# Substitutions in a nanobody designed against a DUF1330 protein

The target was a DUF1330 domain-containing protein from Alphaproteobacteria.

Target sequence: MFQMLTCFNLKRGVGLEEFGAALESFISHLRETGLALGGSGVKRRCVETHLDTDRERGHEFFFVMDFRDKAQSDAAFDYLKARTPEGFRRHRAVFSRVRDQVFICWQDA

Starting nanobody, numbered sequentially along the chain: QVQLVESGGGLVQAGGSLRLSCAASGSDTWAFRMGWYRQAPGKQRELVAAINFVDEIDYADSVKGRFTLSRDNAKNTVYLQMNSLKPEDTAVYYCNVEMRRDYWGQGTQVTVSS

Here is the predicted structure of the unmutated complex.
Amino acid sequence: MFQMLTCFNLKRGVGLEEFGAALESFISHLRETGLALGGSGVKRRCVETHLDTDRERGHEFFFVMDFRDKAQSDAAFDYLKARTPEGFRRHRAVFSRVRDQVFICWQDA
Amino acid sequence: QVQLVESGGGLVQAGGSLRLSCAASGSDTWAFRMGWYRQAPGKQRELVAAINFVDEIDYADSVKGRFTLSRDNAKNTVYLQMNSLKPEDTAVYYCNVEMRRDYWGQGTQVTVSS
């Protein structure tokens, strides 16, 4: 399993429902084309817990992408970089609505 | 690490055009914000134009409508088409990419004569 966390904020005026729909369309496209296993959907940071100890990130929202392995994630990267119409449209729909994005990837140690 | 090589600068008359190129090597830069800054003598370096991985472009107000930023992902290169040049566009133009750290080119001089 290779996973990627996207940390982000929404741009001013962007609704969470609107963003969630764009994200689901993007995740579904990557899954249907064999470029991802799926994703978590939008998650909101919960600061009302002592378990949230990070003082470095100012992000309110997160989602996780799931890939079978690093090779599938590399294929997804190459696909998105190629800017095919169906991939680019959905990728832009998600990331045109966010700011401050940070990507963190991991796999089994 | 990443090296940025600018080209296309020079001397041009007011109202003229130039096209700047910045080729990156050492790493793929598509996933990162990349573009151009400029610095005139006695002034701070200022953003001219930058493009992100989904082709959103930020332009300085002073260049909107005159300058066009584009990217060729296969060549790992960004281009700045500068039209309707004015003497106030005279500056050293620097290519930049915002990766885990900022990388900068050496700069290319653009001089616009009246």

Every structure and effect reported here comes from computer prediction, not from measurement.

## 1. V54T/D55E

The first mutant, V54T/D55E in CDR2, came out behind the starting design, the initial baseline, in the prediction. The binder's Val54 had rested against target helix residues His91, Arg92 and Phe95, with a backbone hydrogen bond to Arg92. The more polar threonine kept only Phe95. Glu55 preserved the aspartate's salt bridge to the target's Arg83, so the poorer fit at 54 seemed the likelier cause.

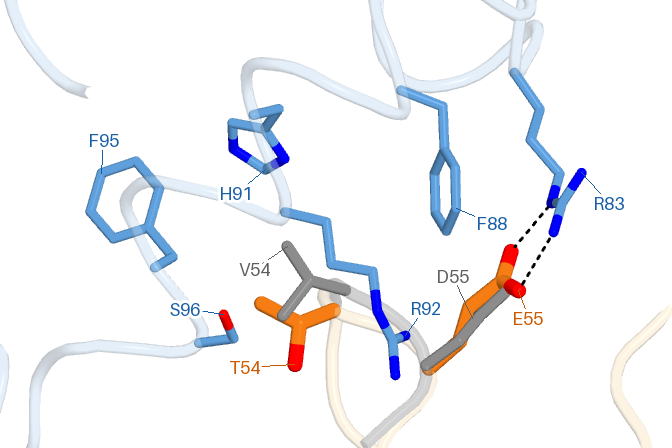
V54T/D55E beside target Arg83, Phe88, His91, Arg92 and Phe95, with old side chains in gray, new ones in orange and target residues in blue. Only one of the repeated predictions is pictured each time, with dashes for its possible hydrogen bonds; the text goes by what most predictions agree on, which may be fewer bonds.

## 2. D28N/D55N

With D28N/D55N, computed binding went down sharply. The binder's Asp28 in CDR1 and Asp55 in CDR2 had formed salt bridges with the target's Lys81 and Arg83, respectively. Asparagine has a similar shape but no charge, which may explain the drop, though the mutant could not be placed reliably enough to check.

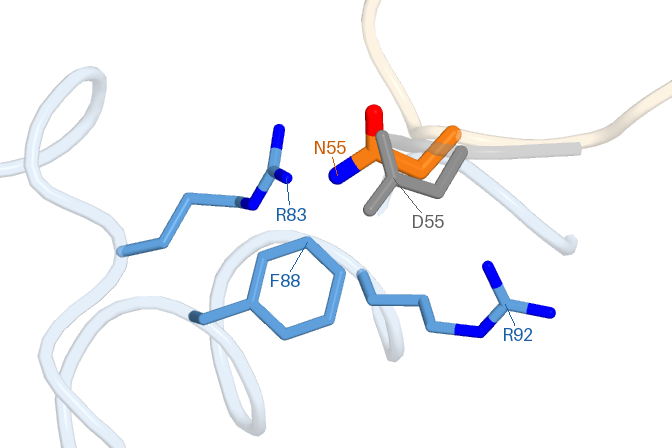
D55N overlaid on the baseline pose, near target Arg83, Phe88 and Arg92.

## 3. D55Q/E56Q

D55Q/E56Q was disfavored by the calculation. The binder's Gln55 offered the target's Arg83 a hydrogen bond in place of a salt bridge. Gln56 bonded to the backbone of the target's Ser96, but gave up the glutamate's salt bridge to Lys11. Neutral amides apparently made poorer partners for these basic loop residues.

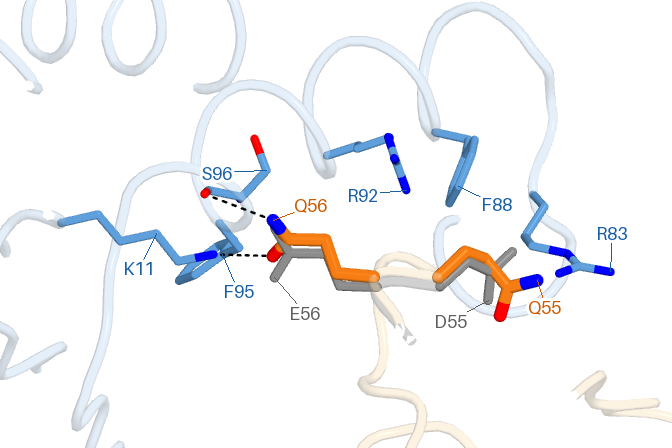
D55Q/E56Q near target Lys11, Arg83, Phe88 and Ser96.

## 4. F53W/D55S

The F53W/D55S mutant fell behind in the prediction. In CDR2, Trp53 touched the same target residues as the phenylalanine had: His91, Phe95, Gln101 and Phe103. The small, neutral Ser55 hydrogen-bonded to the target's Arg83 but lost the salt bridge and the contact with Phe88. The binder's Val54 also left His91, so the larger ring may have disturbed its neighbor.

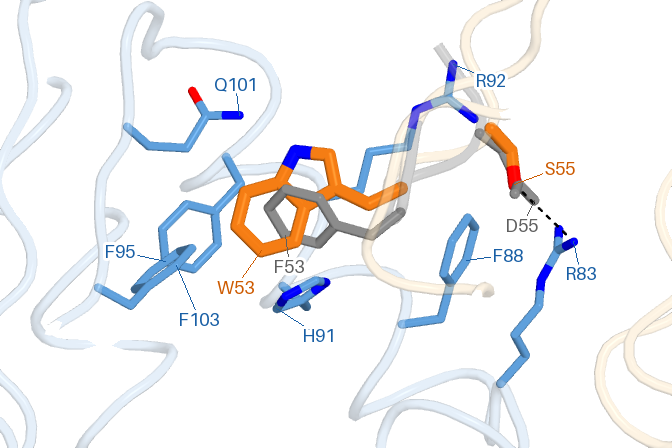
F53W/D55S among target Arg83, Phe88, His91, Phe95, Gln101 and Phe103.

## 5. F53Y/D55K

For F53Y/D55K, the calculation showed a large fall in binding. No dependable binding arrangement emerged. Lysine put a positive charge where the binder's Asp55 had paired with the target's Arg83, making repulsion a reasonable guess. The effect of the added hydroxyl at 53 could not be separated out.

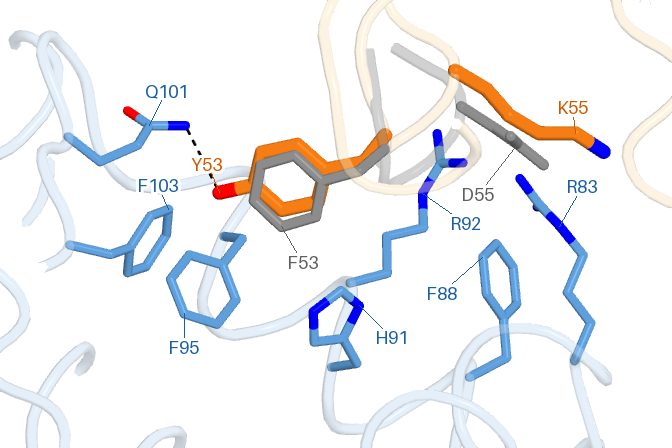
F53Y/D55K near target Arg83, Phe88, His91, Phe95 and Phe103.

## 6. W30V

W30V left computed binding about unchanged, and the baseline stayed. The CDR1 tryptophan had spanned the target's Phe77, Leu80, Lys81 and His91, while valine reached only Phe77 and Lys81. The binder's Asp28 salt bridge and framework Asn73 contacts with Lys81 also disappeared. New contacts may have compensated: the binder's Phe32 met the target's Phe103, and Phe53 made a backbone hydrogen bond to Arg83.

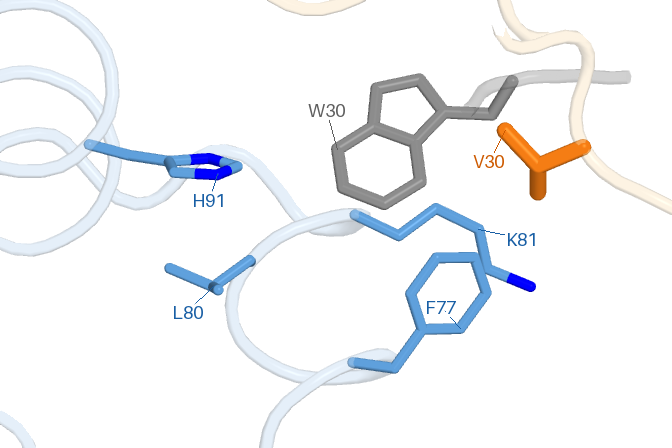
W30V against target Phe77, Leu80, Lys81 and His91.

## 7. D28S/F53D

The D28S/F53D mutant came out roughly level in the prediction and was not kept. Ser28 traded the salt bridge with the target's Lys81 for a backbone hydrogen bond. Asp53 gave up all the ring's contacts, making a backbone hydrogen bond to the target's Arg83, while the binder's Phe32 picked up Phe77. The contacts did not fully explain the tie, but neither original side chain appeared indispensable.

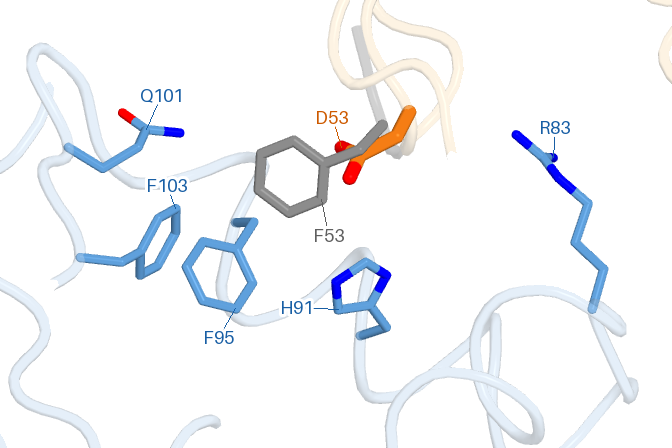
F53D with target Arg83, His91, Phe95, Gln101 and Phe103.

## 8. V54M/E56Y

V54M/E56Y was strongly disfavored by the calculation. The model could not settle on a position for the binder. A long methionine had replaced the compact valine against the target helix, and a neutral ring had replaced the acid facing the target's Lys11. Either could have been responsible.

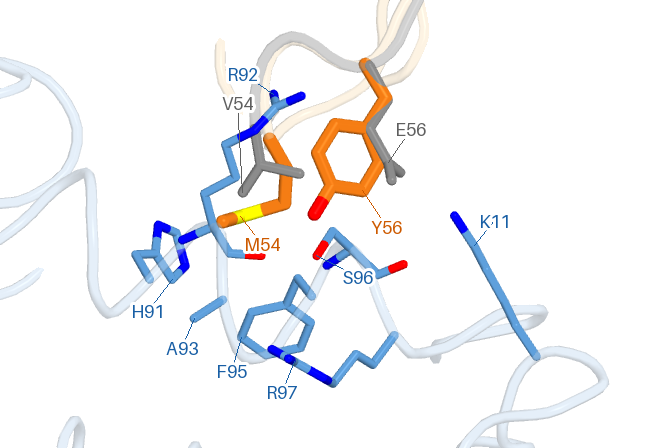
V54M/E56Y superimposed on the baseline pose, near target Lys11, His91, Arg92, Phe95 and Ser96.

## 9. D55Y/E56Y

Computed binding went down with D55Y/E56Y. The binder's Tyr55 lay across the target's Phe88, His91, Arg92 and Phe95 and hydrogen-bonded to His91, while Tyr56 leaned on Lys11. Both CDR2 salt bridges were gone, however, and the binder's Val54 lost His91 and Arg92. The new ring seemed to compete with the valine for the same surface.

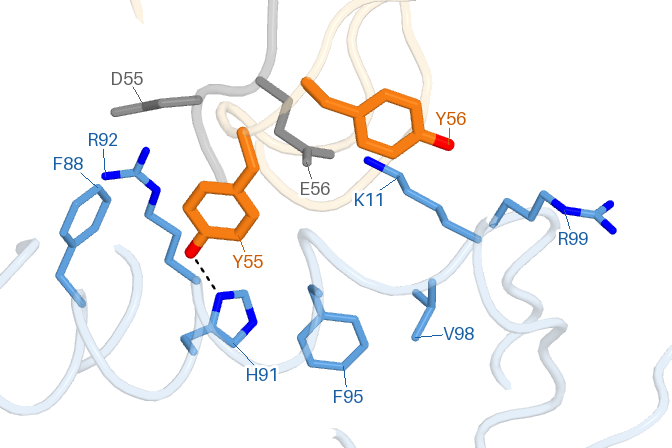
D55Y/E56Y beside target Lys11, Phe88, His91, Arg92 and Phe95.

## 10. V54F

V54F came out far behind in the prediction. Phenylalanine touched the valine's target partners plus Phe88, but the backbone hydrogen bond to Arg92 was lost and the binder shifted. Its Trp30 left the target's Leu80 and His91, and its Phe53 left Phe95. The ring was probably too bulky for the original fit, and a new salt bridge from the binder's Glu56 to Arg92 did not make up for it.

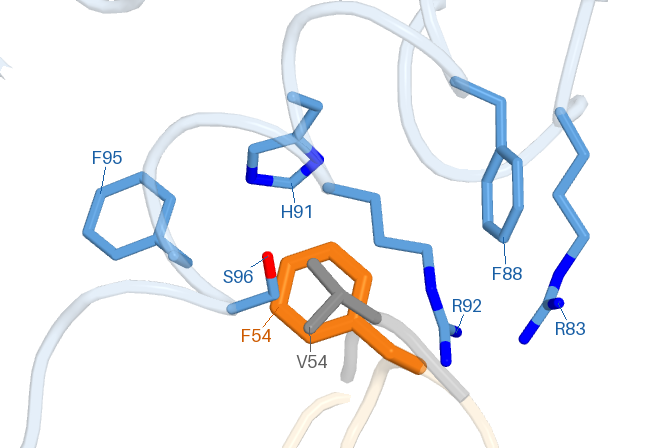
V54F among target Phe88, His91, Arg92 and Phe95.

## 11. V54T/E56Q

Under V54T/E56Q, computed binding dropped steeply. Thr54 stayed against the target's Arg92 and Phe95 but lost His91 and the backbone hydrogen bond. Gln56 only grazed the target's Lys11, and the binder's Asp55 slipped off Phe88. Weakening a nonpolar contact and an adjacent charge pair together may have loosened CDR2.

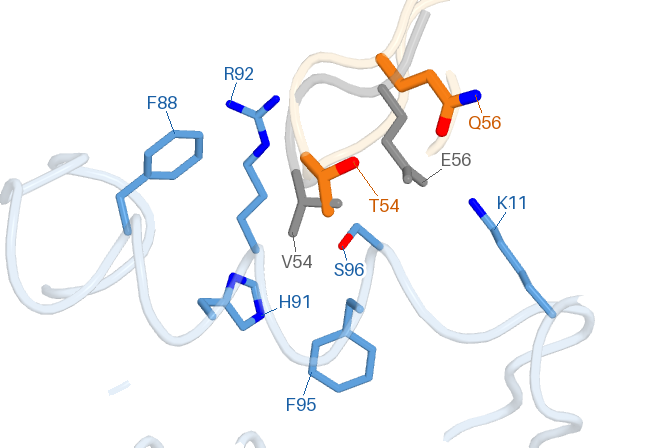
V54T/E56Q near target Lys11, His91, Arg92, Phe95 and Ser96.

## 12. V54I/D55K

The calculation heavily disfavored V54I/D55K. The placement was too uncertain to read contacts from. As in mutant 5, the binder's Lys55 would have faced the target's Arg83, again suggesting charge repulsion. That left open whether isoleucine, just one carbon larger than valine, would have been tolerated alone.

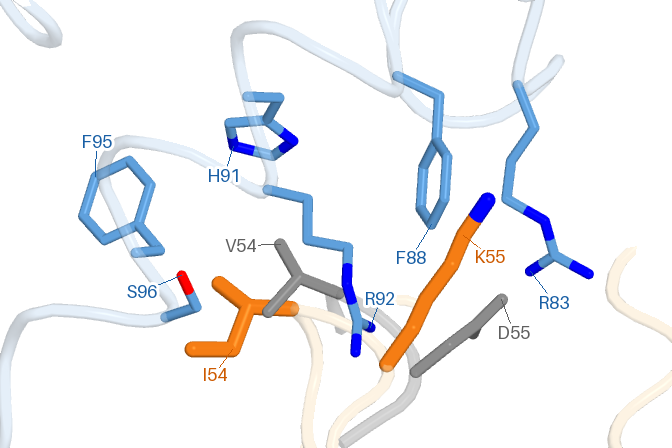
V54I/D55K overlaid on the baseline pose, near target Arg83, Phe88, His91, Arg92 and Phe95.

## 13. A31F/V54Y

A31F/V54Y ended up behind the baseline in the prediction. In CDR1, Phe31 extended the alanine's contact with the target's Phe77 to Leu80 and His91. Tyr54 hydrogen-bonded to His91 but lost the backbone bond to Arg92. The new rings may have crowded their neighbors, since the binder's Trp30, Phe53 and Asp55 lost the target's His91, Phe95 and Phe88, respectively.

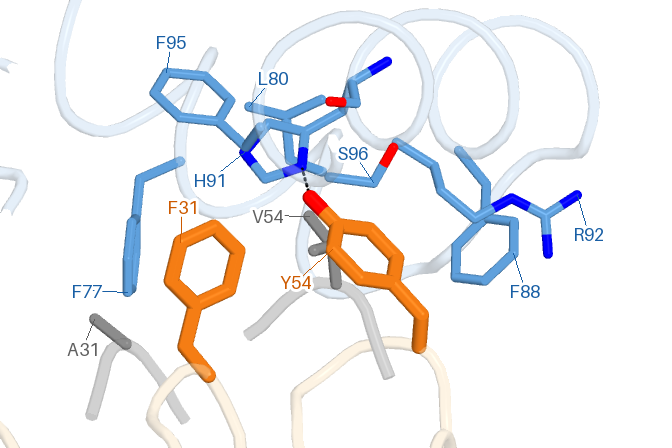
A31F/V54Y against target Phe77, Leu80, Phe88, His91, Arg92 and Phe95.

## 14. E56W

E56W sent computed binding down by a wide margin. The binder's glutamate had paired with the target's Lys11 and touched Ser96, and with tryptophan there the model found no convincing arrangement. This single substitution showed that the position mattered, though not whether lost charge or added bulk was to blame.

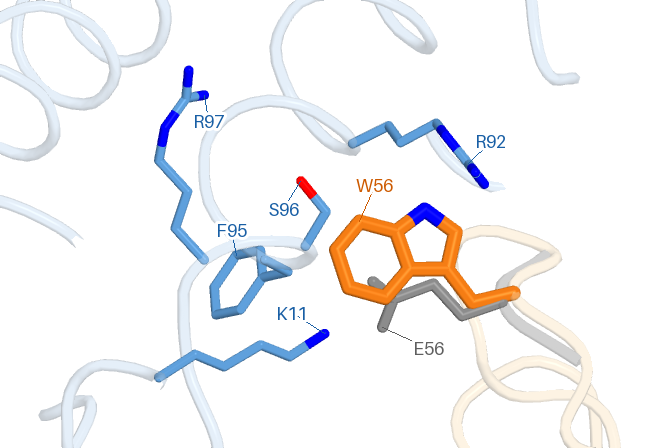
E56W superimposed on the baseline pose, near target Lys11, Arg92, Phe95 and Ser96.

## 15. V54Y

V54Y on its own was disfavored by the calculation. Tyrosine touched the target's Phe88, His91, Arg92 and Phe95, but the binder shifted and its Trp30 came away from Phe77, Leu80 and His91. Hydrogen bonds from Tyr54 to His91 may explain why the penalty was milder than with phenylalanine. The tyrosine alone could therefore have accounted for the result of mutant 13.

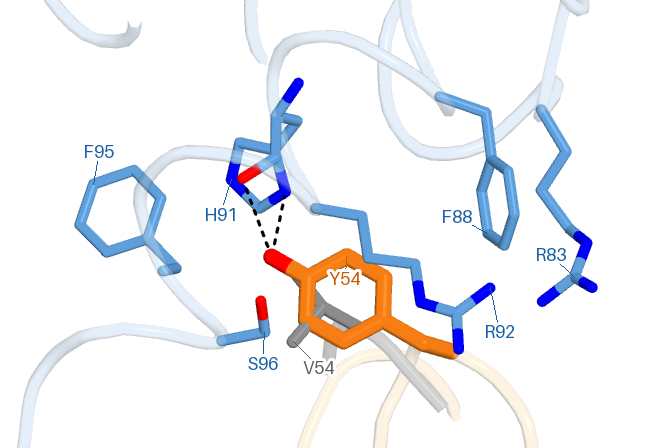
V54Y among target Phe88, His91, Arg92 and Phe95.

## 16. E98L

E98L came out ahead in the prediction and became the new baseline. Neither glutamate nor leucine at this CDR3 position made steady contact with the target, so the effect was presumably indirect. Elsewhere, the binder's Asp28 gained contact with the target's Phe77, and Phe53 made a backbone hydrogen bond to Arg83. The framework's Arg71 also drew near Arg83, a like charge. These changes had all appeared in mutants that gained nothing, so they did not explain the result by themselves.

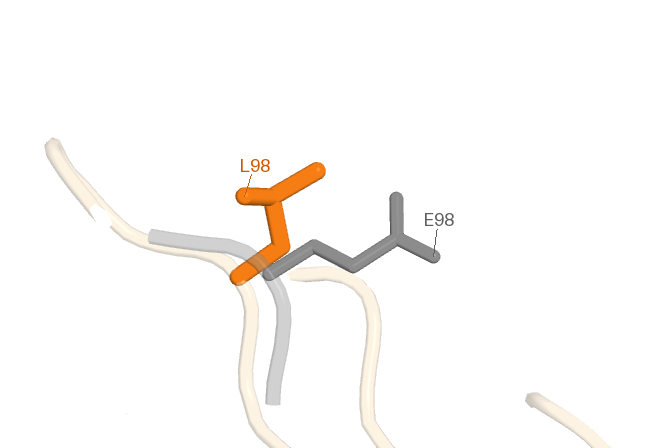
E98L, with no target residue close enough to be drawn.

## 17. V54M

Adding V54M to the E98L baseline made computed binding go down sharply. Methionine touched the target's Phe95 and Ser96, abandoning His91, Arg92 and the backbone hydrogen bond. The binder's Phe53, Asp55 and Glu56 lost the target's Phe103, Phe88 and Ser96, respectively. Being nonpolar was apparently not enough at 54, where valine's short, branched shape seemed to keep the loop seated.

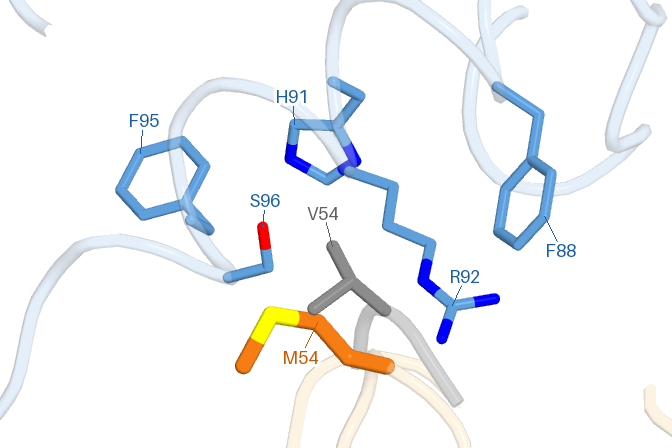
V54M beside target His91, Arg92, Phe95 and Ser96.

## 18. A31V/F53M

A31V/F53M was favored by the calculation, and both substitutions joined E98L in the baseline. Val31 met the target's Phe77 as alanine had, with more nonpolar surface to offer. Met53 kept the target's His91, Phe95 and Phe103 and the backbone hydrogen bond to Arg83, losing only Gln101. A closer fit by the valine or the flexible methionine was plausible, but neither was tested alone.

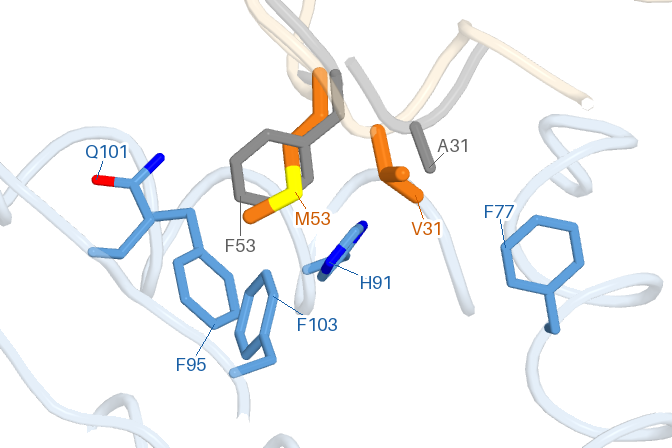
A31V/F53M with target Phe77, His91, Phe95, Gln101 and Phe103.

## 19. D28T/W30M

D28T/W30M finished far behind that baseline in the prediction. Thr28 lost the salt bridge and only brushed the target's Lys81, while Met30 kept just Phe77 of the tryptophan's partners. The binder's Val31, Met53 and Asp55 also lost the target's Phe77, Phe103 and Phe88, respectively. Earlier mutants had tolerated replacing Asp28 or Trp30, so the trouble may have been changing both at once, or these particular side chains.

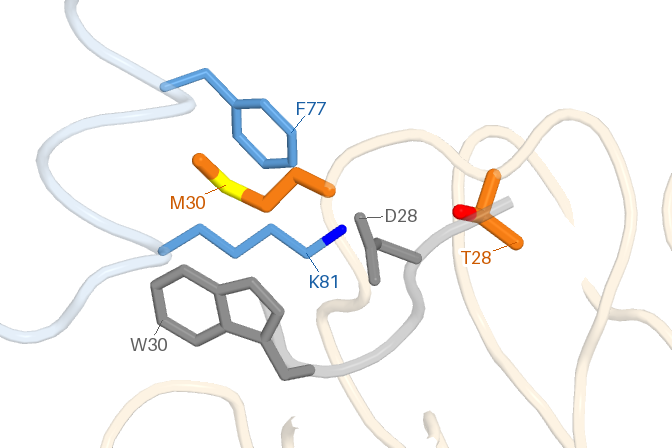
D28T/W30M near target Phe77 and Lys81, with the baseline binder overlaid on the mutant's pose.

## What the predictions favored

The best design was mutant 18, carrying A31V/F53M/E98L. It came out far ahead of the starting nanobody in the prediction, with a confidently modelled interface.

Final sequence: QVQLVESGGGLVQAGGSLRLSCAASGSDTWVFRMGWYRQAPGKQRELVAAINMVDEIDYADSVKGRFTLSRDNAKNTVYLQMNSLKPEDTAVYYCNVLMRRDYWGQGTQVTVSS

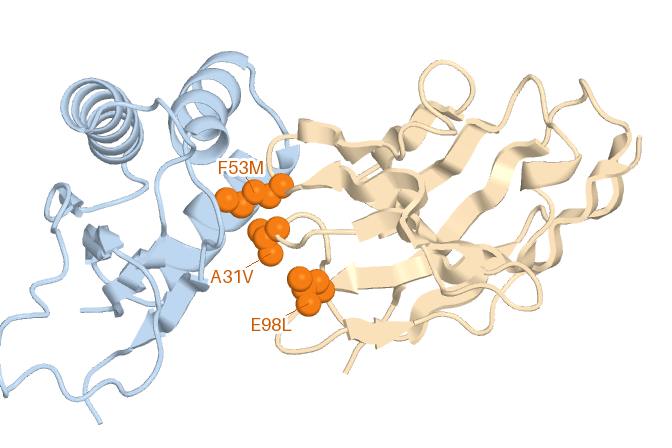
The final complex, with the target in pale blue, the binder in pale orange and the side chains that differ from the start as orange spheres.

The predictions favored a CDR2 with a compact nonpolar residue followed by two acids. The binder's Val54 sat against the target's His91, Arg92 and Phe95, while Asp55 and Glu56 paired with Arg83 and Lys11. Every mutant that altered one of these positions fell behind, although Asp55 was never changed alone.

The calculation allowed more freedom elsewhere. It favored the binder's Val31 and Met53 as a pair, against the target's Phe77 and the His91, Phe95 and Phe103 patch, along with leucine at binder position 98, away from the interface. Asp28 and Trp30 held the target helix around Phe77 and Lys81, with help from the framework's Asn73, yet each could be replaced in some setting without a predicted loss.

The changes to avoid, by these predictions, were aromatic, long or polar side chains at binder position 54, a positive charge at 55, loss of the acid at 55 or 56, and giving up Asp28 and Trp30 together.